Biochemist: The target is the ribonuclease toxin immunity protein CdiI from Roseateles chitosanitabidus, and the binder is a nanobody.
Target sequence: MQIFPNVDSRVDEDWIVKEFFNYISEEDFVGCLSSIVNRDGCVLDEEYCLFPDLSPDGDFVGVKVGTFGNERIYSEAEFLVFLRAACGRYSEKHPEATVVISGLLSSMPWDASPGGLRSSCEF
Starting binder sequence: QVQLQESGGGLVQPGGSLTLSCAASGYIHNILLMGWFRQAPGKENEGVAAIVITNGIATYADSVKGRFTISRDNAKDTVYLRMNSLKPEDTAIYYCASLPRGKDTLLYKFYWGQGTQVTVSS

In silico complex, binder last:
């Protein structure tokens, strides 16, 4: 069962990010999550999650998510909502991974406060 | 390229204590997280404890919270699992794992040790 069931691209405006997480949950969720929390992004087959820091263009704000030639840029706050939901749903189906997923989420430098990547007090 | 060597397993009575060690060597740059997993006979692999190397934050499985403590030395190449109040259900092979940042891909992969047996029995 997919972690975001019943995704319908015709009516769900968030179908791209849901389909991305559905795909990596079946292929290599922990590997891709690890790359995402470090802002290295994740590319797996035709699925991707890219950050401006490492994108070839580097001139967008937010998180670029793609699936089979369809692409959307999410704000970091929007993306984090889906990331946390995906982690929660994946952990329910794969309780053996909960410890690592919790650790990875706690390590995110860009989740130090709501909506922000600034790591708050570094400046 | 990362080698992990566990030690410290053994036979202990219920209520006893053990400390496991995991020494990392080889290409140990950019390790994000190290942790312990266990596999009991007939059961799936279970994450027990993990520590994020960069900031020292530890996470634990609910079944071991309050009894187990993961820690590391300042060199970041050895982690420990102190196990107190051991129960028969803690009997398993315990595996050390390390998660370095990927070099040639955008996917990270775990490197695993050989495992060390912990047996809790009367």
């Amino acid at each position: 069962m997919q972690i975001f069931p019943n995704v319908d691209s015709r009516v769900d405006e968030d179908w791209i990010v849901k389909e991305f997480f559905n795909y990596i949950s079946e292929e290599d969720f922990v590997g891709c999550l690890s790359s995402i929390v470090n802002r290295d992004g994740c590319v797996l087959d035709e699925e991707y999650c890219l950050f401006p820091d490492l994108s070839p263009d580097g001139d967008f704000v937010g998180v670029k998510v793609g699936t089979f030639g369809n692409e959307r840029i999410y704000s970091e706050a929007e993306f984090l909502v889906f990331l946390r939901a995906a982690c929660g749903r994946y952990s329910e189906k794969h309780p053996e991974a909960t410890v690592v997923i919790s650790g990875l989420l706690s390590s995110m430098p860009w989740d130090a406060s709501p909506g922000g990547l600034r790591s708050s007090c570094e400046f | 390229q990362v080698q992990l060597q566990e030690s410290g397993g053994g036979l202990v009575q219920p209520g006893g204590s053990l400390t496991l060690s995991c020494a990392a060597s080889g290409y140990i740059h950019n390790i994000l997280l190290m942790g312990w997993f266990r596999q009991a006979p007939g059961k799936e692999n279970e994450g027990v404890a993990a520590i994020v190397i960069t900031n020292g934050i530890a996470t634990y499985a609910d079944s071991v919270k309050g009894r187990f403590t993961i820690s590391r030395d300042n060199a970041k190449d050895t982690v420990y699992l102190r196990m107190n109040s051991l129960k028969p259900e803690d009997t398993a092979i315990y595996y050390c794992a390390s998660l370095p940042r990927g070099k040639d891909t955008l996917l990270y992969k775990f490197y695993w040790g050989q495992g060390t047996q912990v047996t809790v029995s009367s």
Every structure and every change in binding discussed here is a computer prediction, and no measurement has confirmed any of them. The first trial is p.Val52Ala, in CDR2. Val52 lies against target residues Gly103 and Ser107. After this edit, does binding to the target go down?

Structural biologist: No, the prediction is that it goes up, so p.Val52Ala becomes the current lead. Ala52 still rests against target Ser107 but gives up Gly103. Since a contact is lost, the likely benefit is reduced crowding from the smaller side chain.

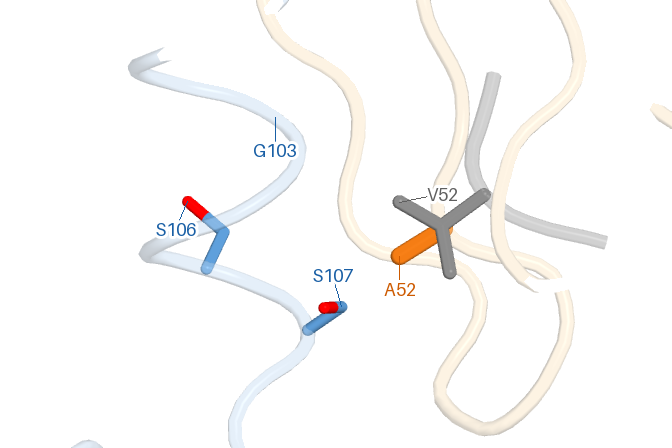
Close-up of p.Val52Ala, with the old side chain in gray, the new one in orange, and target residues Gly103, Ser106 and Ser107 in blue. Dashes in these pictures mark polar contacts in a single prediction; a bond that most other predictions lack is treated as absent in the text.

Biochemist: Next is p.Thr59Tyr, at the end of CDR2. The Thr59 side chain hydrogen-bonds to the backbone of target Val99 and sits against target Ser102 and Gly103. Does the variant retain, exceed or fall short of the binding of the current lead?

Structural biologist: It falls far short of it, by prediction, and the lead stays as it is. The model finds no placement it can trust, so the new contacts can't be read. Tyrosine is much larger than threonine, and there is probably no room for it here.

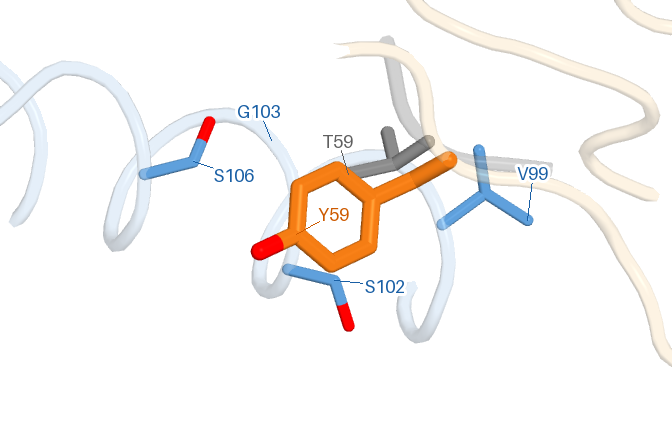
Close-up of p.Thr59Tyr with target residues Val99, Ser102, Gly103 and Ser106.

Biochemist: Now three edits together: p.Ala52Asn and p.Asn55Asp in CDR2, and p.Leu106Ser in CDR3. Ala52 touches target Ser107, the Asn55 side chain hydrogen-bonds to the backbone of target Ser106, and the backbone of Leu106 hydrogen-bonds to target Ser35. Does the set hurt or help binding?

Structural biologist: It hurts, and the predicted loss is large. The lead is unchanged. Again the binder has no dependable position on the target, so the fate of each contact is unknown. The set adds a negative charge and swaps a greasy leucine for a polar serine, either of which might matter, but the trial can't separate the three edits.

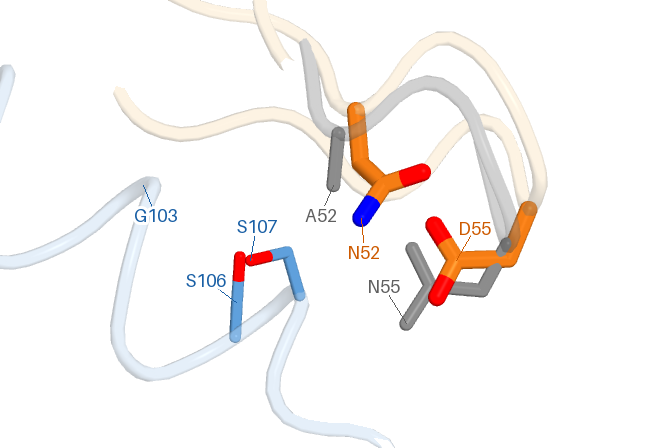
Close-up of p.Ala52Asn and p.Asn55Asp with target residues Gly103, Ser106 and Ser107.

Biochemist: The next trial joins p.Leu32Thr in CDR1, p.Asn55Tyr in CDR2 and p.Phe110Tyr in CDR3. Leu32 lies against target Ser34, Asn55 holds the backbone of target Ser106, and Phe110 rests on target Val100. What is your verdict: a help, a hindrance or neither?

Structural biologist: A hindrance, and a severe one in the predictions, so the lead is kept. No reliable pose comes out, and the contacts can't be compared. Two of the edits put polar groups where the lead has purely hydrophobic side chains, which may weaken the nonpolar contacts, though the blame can't be assigned to any one edit.

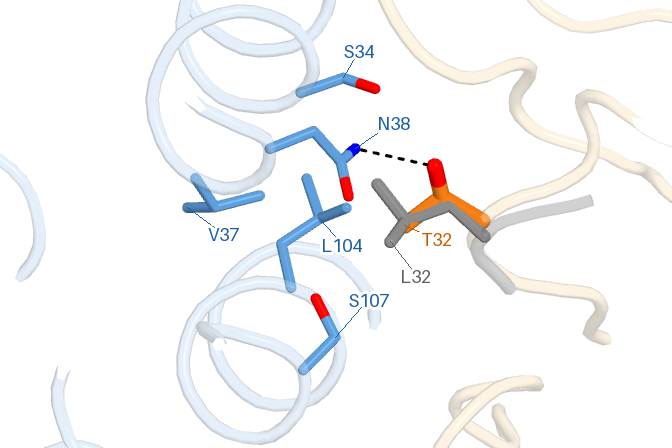
Close-up of p.Leu32Thr with target residues Ser34, Val37, Asn38, Leu104 and Ser107.

Biochemist: Then p.Ile57Leu in CDR2 with p.Leu106Phe and p.Tyr108Phe in CDR3. Ile57 sits on target Ser106, and the Leu106 backbone bonds to target Ser35. Tyr108 lies against target Ser34 and Ser35 and hydrogen-bonds to target Asn38 and Asp40. What does this set do to affinity for the target?

Structural biologist: It is predicted to lower it by a wide margin, and the lead stands. Phe108 now lies on target Gly31, with a backbone hydrogen bond to target Asp28. Phe106 moves onto target Val43 and Leu44, Leu57 has only a faint contact with target Ser106, and Lys103 gains contact with target Asp40. A likely factor is that phenylalanine lacks the hydroxyl of tyrosine, and the bonds to Asn38 and Asp40 are gone, but three edits changed at once.

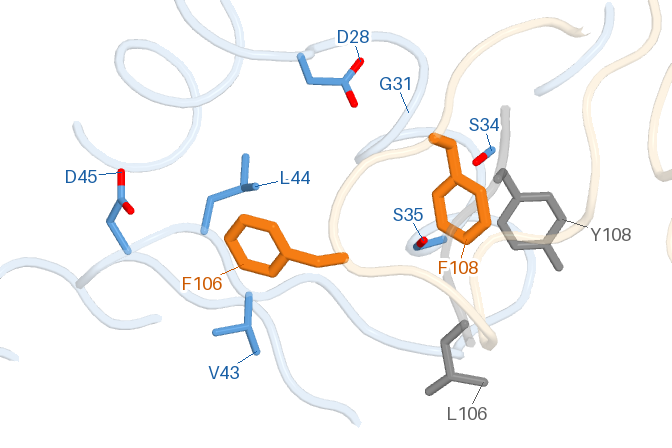
Close-up of p.Tyr108Phe and p.Leu106Phe with target residues Asp28, Gly31, Ser34, Ser35, Val43, Leu44 and Asp45.

Biochemist: A single edit next, p.Leu99Ile, at the start of CDR3. Leu99 rests against target Leu104. With isoleucine there, is binding to the target going down?

Structural biologist: Yes, it is expected to go down, and the lead is not replaced. Ile99 contacts target Val100 instead of Leu104. Arg101 and Leu106 pick up contacts with target Asn38 and Leu44, while Tyr108 shifts to target Gly31 and loses Ser35 and its hydrogen bonds to Asn38 and Asp40. That loss of polar contacts is the probable cause.

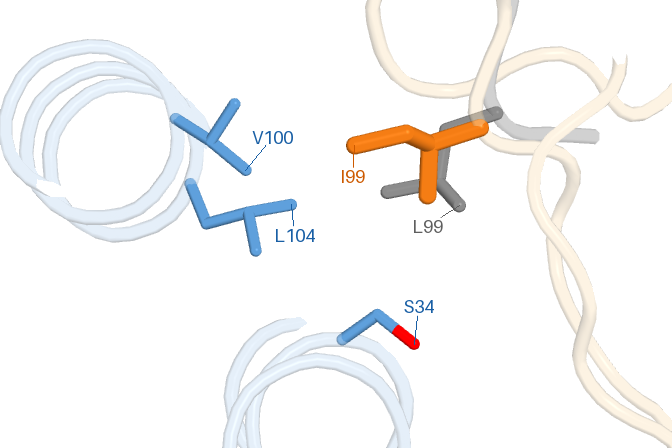
Close-up of p.Leu99Ile with target residues Ser34, Val100 and Leu104.

Biochemist: Now p.Ile28Thr in CDR1, where Ile28 has no lasting contact with the target. Does this variant match, exceed or fall short of the current lead?

Structural biologist: It falls short in the predictions, and the lead remains. Thr28 doesn't touch the target either. The differences are elsewhere: Leu99 loses target Leu104, and Tyr108 loses its hydrogen bond to target Asn38. The effect therefore seems indirect, and the contacts don't show how it travels.

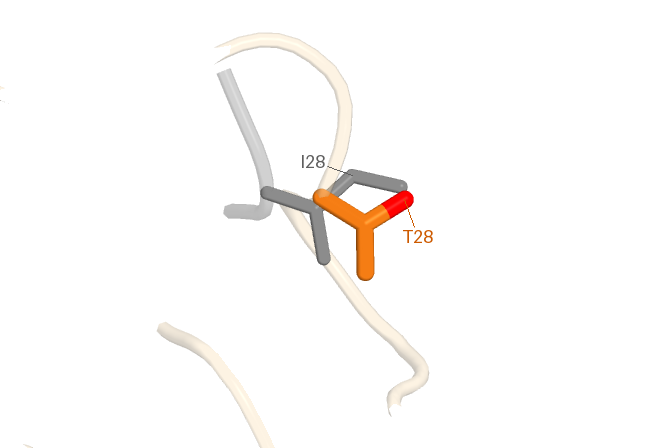
Close-up of p.Ile28Thr, with no target residue close enough to be drawn.

Biochemist: Three together again: p.Leu32Val in CDR1, p.Thr59Ser in CDR2 and p.Leu99Phe in CDR3. Leu32 touches target Ser34, Leu99 touches target Leu104, and Thr59 bonds to the backbone of target Val99 while lying on Ser102 and Gly103. Helpful or harmful for binding?

Structural biologist: Harmful, according to the model, so nothing is carried forward. The whole binder shifts on the target. Val32 and Ser59 keep only weak contacts, and Phe99 turns to target Val100. Arg101 gains target Asn38 and the Pro100 backbone bonds to target Ser34, but Tyr108 loses Ser35, Asn38 and Asp40. Valine and serine are smaller than the residues they replace, which may loosen the fit, though no single edit can be held responsible.

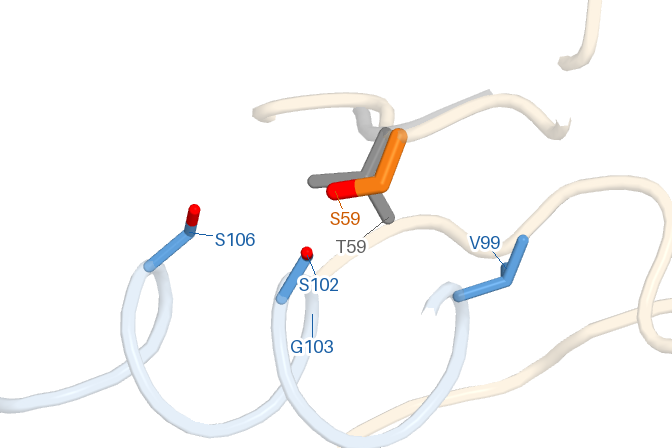
Close-up of p.Thr59Ser with target residues Val99, Ser102, Gly103 and Ser106.

Biochemist: Here p.Leu99Ile returns, with p.Lys103Pro and p.Leu106Gly, all in CDR3. Leu99 rests on target Leu104, Lys103 has no steady contact, and the Leu106 backbone bonds to target Ser35. A help, a hindrance or neither?

Structural biologist: Neither, really: predicted binding is about the same, and the lead is kept. Ile99 stays on target Leu104 this time. Gly106 loses the bond to Ser35, Pro103 touches nothing, and Thr59 lets go of target Ser102. The contacts don't explain why these losses cost so little.

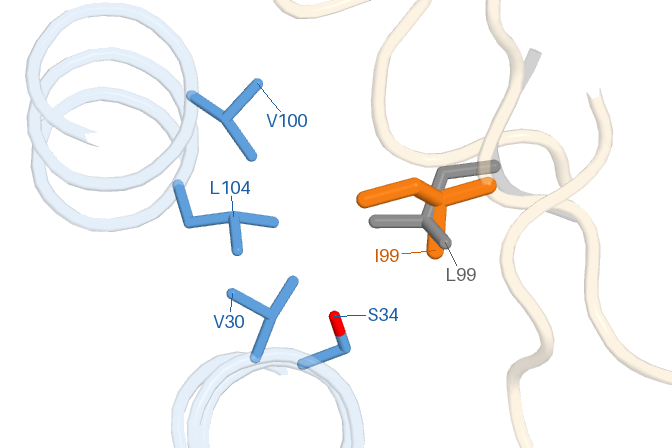
Close-up of p.Leu99Ile with target residues Val30, Ser34, Val100 and Leu104.

Biochemist: Next, p.Asn55Trp alone, in CDR2. The Asn55 side chain hydrogen-bonds to the backbone of target Ser106. What does tryptophan do to affinity?

Structural biologist: It lowers it, by prediction, and the lead holds. Trp55 bonds to the backbone of target Ser107 and Met108 and lies against Ser107, while Ala52 gains target Ser106. On contacts alone this looks like a fair exchange, so they don't account for the loss. The bulk of tryptophan is a possible reason.

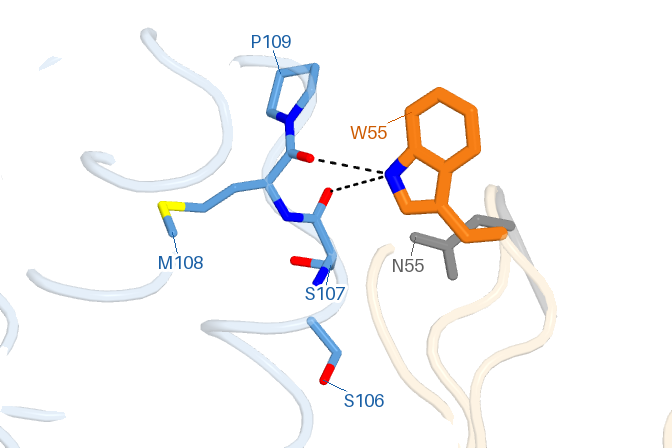
Close-up of p.Asn55Trp with target residues Ser106, Ser107, Met108 and Pro109.

Biochemist: Now p.Thr54Arg in CDR2 with p.Leu99Ile and p.Pro100Ala in CDR3. Thr54 has only a marginal contact with target Ser107, Leu99 sits on target Leu104, and Pro100 has no steady contact. After these edits, does binding go down?

Structural biologist: No, it is predicted to go up, and all three edits enter the current lead. The Arg54 side chain hydrogen-bonds to the backbone of target Ser107 and lies along target Pro109. Ile99 touches both Val100 and Leu104, Ala100 touches nothing, and Phe110 gains target Val30. The long, polar arginine is a plausible source of the gain, especially as p.Leu99Ile alone is predicted to weaken binding, but no trial isolates it.

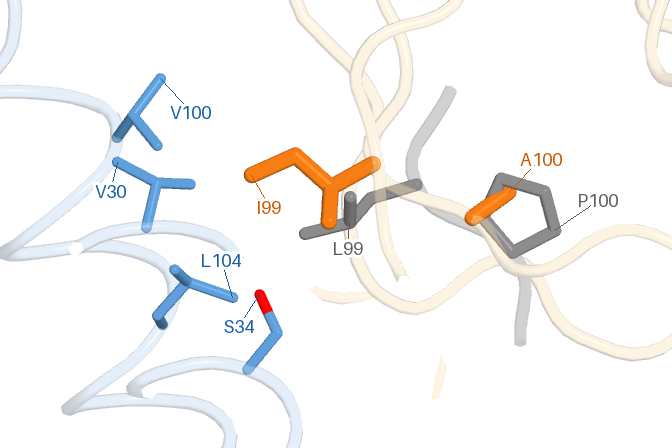
Close-up of p.Leu99Ile and p.Pro100Ala with target residues Val30, Ser34, Val100 and Leu104.

Biochemist: On this new lead, p.Ile57Asn in CDR2. Ile57 lies against target Ser106. Does the variant exceed, retain or fall short of the lead's binding?

Structural biologist: It retains it, as far as the model can tell, so the lead doesn't change. The Asn57 side chain hydrogen-bonds to the backbone of target Ser106. A nonpolar contact is exchanged for a polar one, and the two probably balance.

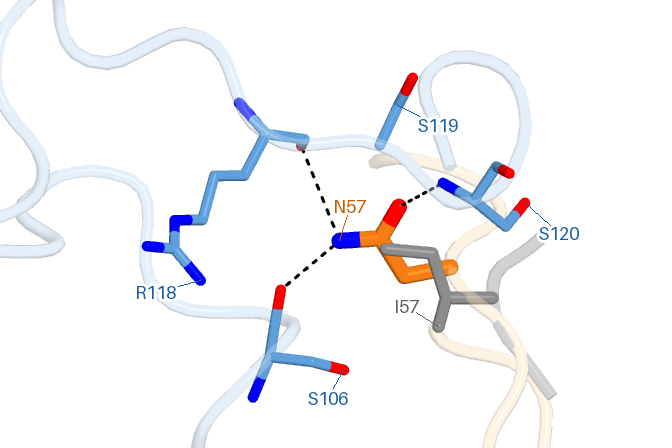
Close-up of p.Ile57Asn with target residues Ser106, Arg118, Ser119 and Ser120.

Biochemist: Then p.Lys103Pro by itself, in CDR3, where Lys103 makes no steady contact with the target. Does it hurt or help?

Structural biologist: Neither; the computed binding stays level and the lead is kept. Pro103 is also free of the target, though the Leu106 backbone gains a hydrogen bond to target Ser35. With no direct contact before or after, a small effect is unsurprising.

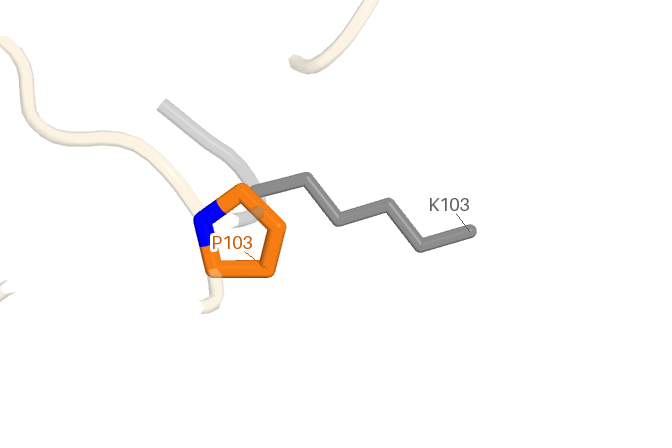
Close-up of p.Lys103Pro, with no target residue close enough to be drawn.

Biochemist: Now p.Ile57Asn again, joined by p.Gly102Asn and p.Lys109Pro in CDR3. Ile57 sits on target Ser106, while Gly102 and Lys109 have no steady contact in the current lead. Your verdict on the set?

Structural biologist: A help, in the predictions, and all three edits are carried forward. Asn57 again bonds to the backbone of target Ser106, and neither Asn102 nor Pro109 of the binder touches the target. As p.Ile57Asn alone leaves binding level, the gain presumably needs one or both CDR3 edits, but the contacts don't show how.

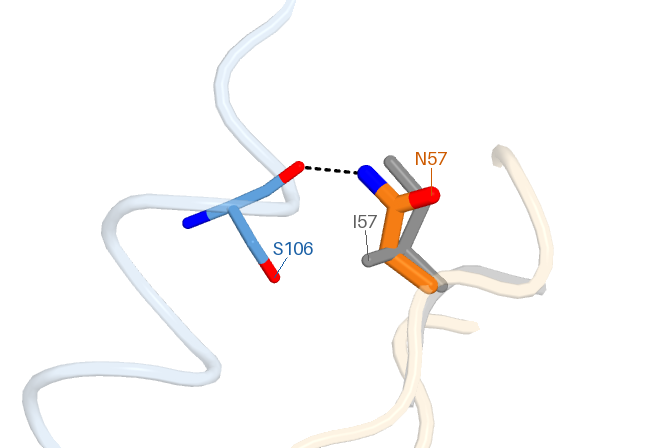
Close-up of p.Ile57Asn with target residue Ser106.

Biochemist: Three CDR3 edits follow: p.Arg101Asn, p.Tyr108Thr and p.Phe110Asn. Arg101 forms a salt bridge with target Asp40. Tyr108 lies on target Ser34, Ser35 and Asp40 and hydrogen-bonds to Asn38 and Asp40, and Phe110 rests on target Val30 and Val100. What happens to affinity?

Structural biologist: The model lowers it drastically, and the lead stays. Asn101 hydrogen-bonds to target Ser35 and Asp40 and touches Asn38, but Thr108 barely reaches target Asp28 and Asn110 reaches nothing. New contacts from Leu32, Ile99 and Lys103 to target Leu104, Val100 and Asp40 don't make up for it. The set removes a positive charge and two aromatic rings, a likely cause taken together, with the shares unknown.

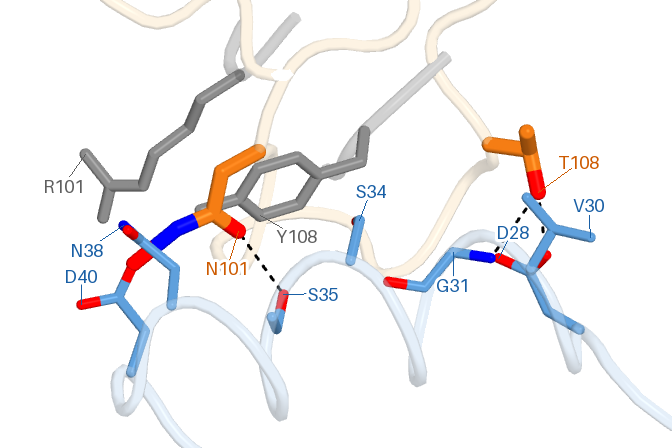
Close-up of p.Tyr108Thr and p.Arg101Asn, the old binder laid onto the new pose, with target residues Asp28, Val30, Gly31, Ser34, Ser35, Asn38 and Asp40.

Biochemist: Next, p.Leu33Val in CDR1, p.Thr59Pro in CDR2 and p.Tyr108His in CDR3. Leu33 touches target Val100, Gly103 and Leu104, Thr59 touches Val99 and Ser102, and Tyr108 has the contacts just described. Is binding going down?

Structural biologist: Yes, far down in the predictions, and the lead is retained. Val33 keeps only target Leu104, and Leu32 loses Ser34. Pro59 holds Val99 and Ser102 and adds Gly103. His108 still bonds to Ser35 and Asp40 and pairs its backbone with that of Gly31, but no longer bonds to Asn38. So many contacts survive that they only partly explain so large a loss.

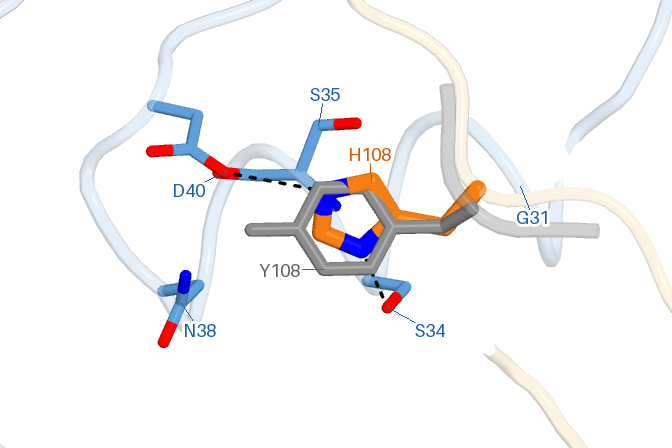
Close-up of p.Tyr108His with target residues Gly31, Ser34, Ser35, Asn38 and Asp40.

Biochemist: And p.Ala52Ile, p.Arg54Leu and p.Asn57Ser, all in CDR2. Ala52 touches target Ser107. Arg54 hydrogen-bonds to target Asn38 and to the backbone of Ser107, and lies on Pro109. Asn57 bonds to the backbone of Ser106. Does this variant hold, exceed or miss the lead's binding?

Structural biologist: It misses it, by prediction, and the lead is unchanged. Ile52 gains target Gly103 and Leu104, and Ser57 still bonds to Ser106, but Leu54 has no steady contact and Asn55 loses its bond to Ser106. Leucine can't replace arginine's polar bonds, which probably contributes, though the edits came together.

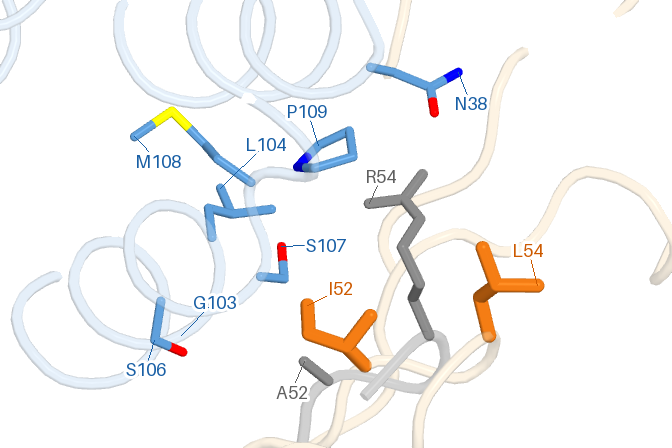
Close-up of p.Ala52Ile and p.Arg54Leu with target residues Asn38, Gly103, Leu104, Ser106, Ser107, Met108 and Pro109.

Biochemist: That is the last trial. Which design is the best overall?

Structural biologist: The lead from the trial that adds p.Ile57Asn, p.Gly102Asn and p.Lys109Pro. It also carries p.Val52Ala, p.Thr54Arg, p.Leu99Ile and p.Pro100Ala, and is predicted to bind far better than the start.
Final binder sequence: QVQLQESGGGLVQPGGSLTLSCAASGYIHNILLMGWFRQAPGKENEGVAAIAIRNGNATYADSVKGRFTISRDNAKDTVYLRMNSLKPEDTAIYYCASIARNKDTLLYPFYWGQGTQVTVSS

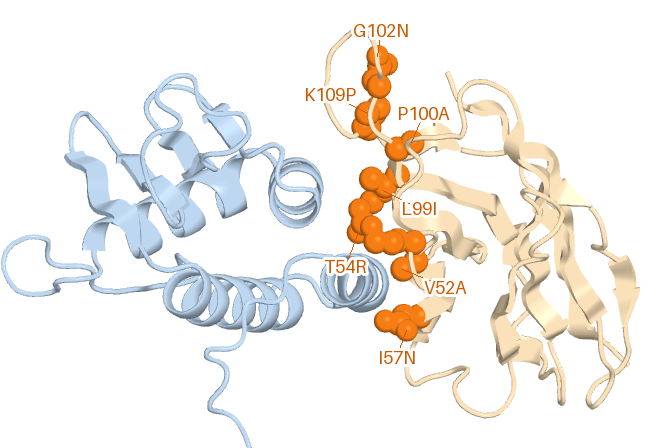
The whole final complex, with the target in pale blue, the binder in pale orange, and the side chains that differ from the start as orange spheres.

Biochemist: So what does this target want from a binder?

Structural biologist: In CDR2, the predictions favor a small residue at 52, where alanine beats valine, and Asn55, whose replacement by tryptophan alone weakens binding. They also favor Thr59, where tyrosine alone is very costly. Arginine at 54 looks useful for reaching target Ser107 and Pro109, but it is tested only in company. At 57, asparagine and isoleucine do equally well.

In CDR3, the favored pattern is a positive charge at 101 facing target Asp40, a tyrosine at 108 that offers both a ring and a hydroxyl to the Ser34 to Asp40 stretch, and a hydrophobic ring at 110 against target Val30 and Val100. Leucines at 32 and 33 in CDR1 supply further nonpolar contact. Every replacement tried at these five positions sits in a losing set, so the case for each is suggestive, not isolated.

Position 99 stays unsettled, since isoleucine loses alone yet appears in a level set and a winning one. Position 103 tolerates proline. Residues away from the target can still matter, as Ile28 shows. What to avoid is bulk at 55 and 59, and probably the loss of charge or aromatic rings in CDR3. One untested point remains: Glu44 of the binder lies near target Glu96, and two like charges there are expected to repel.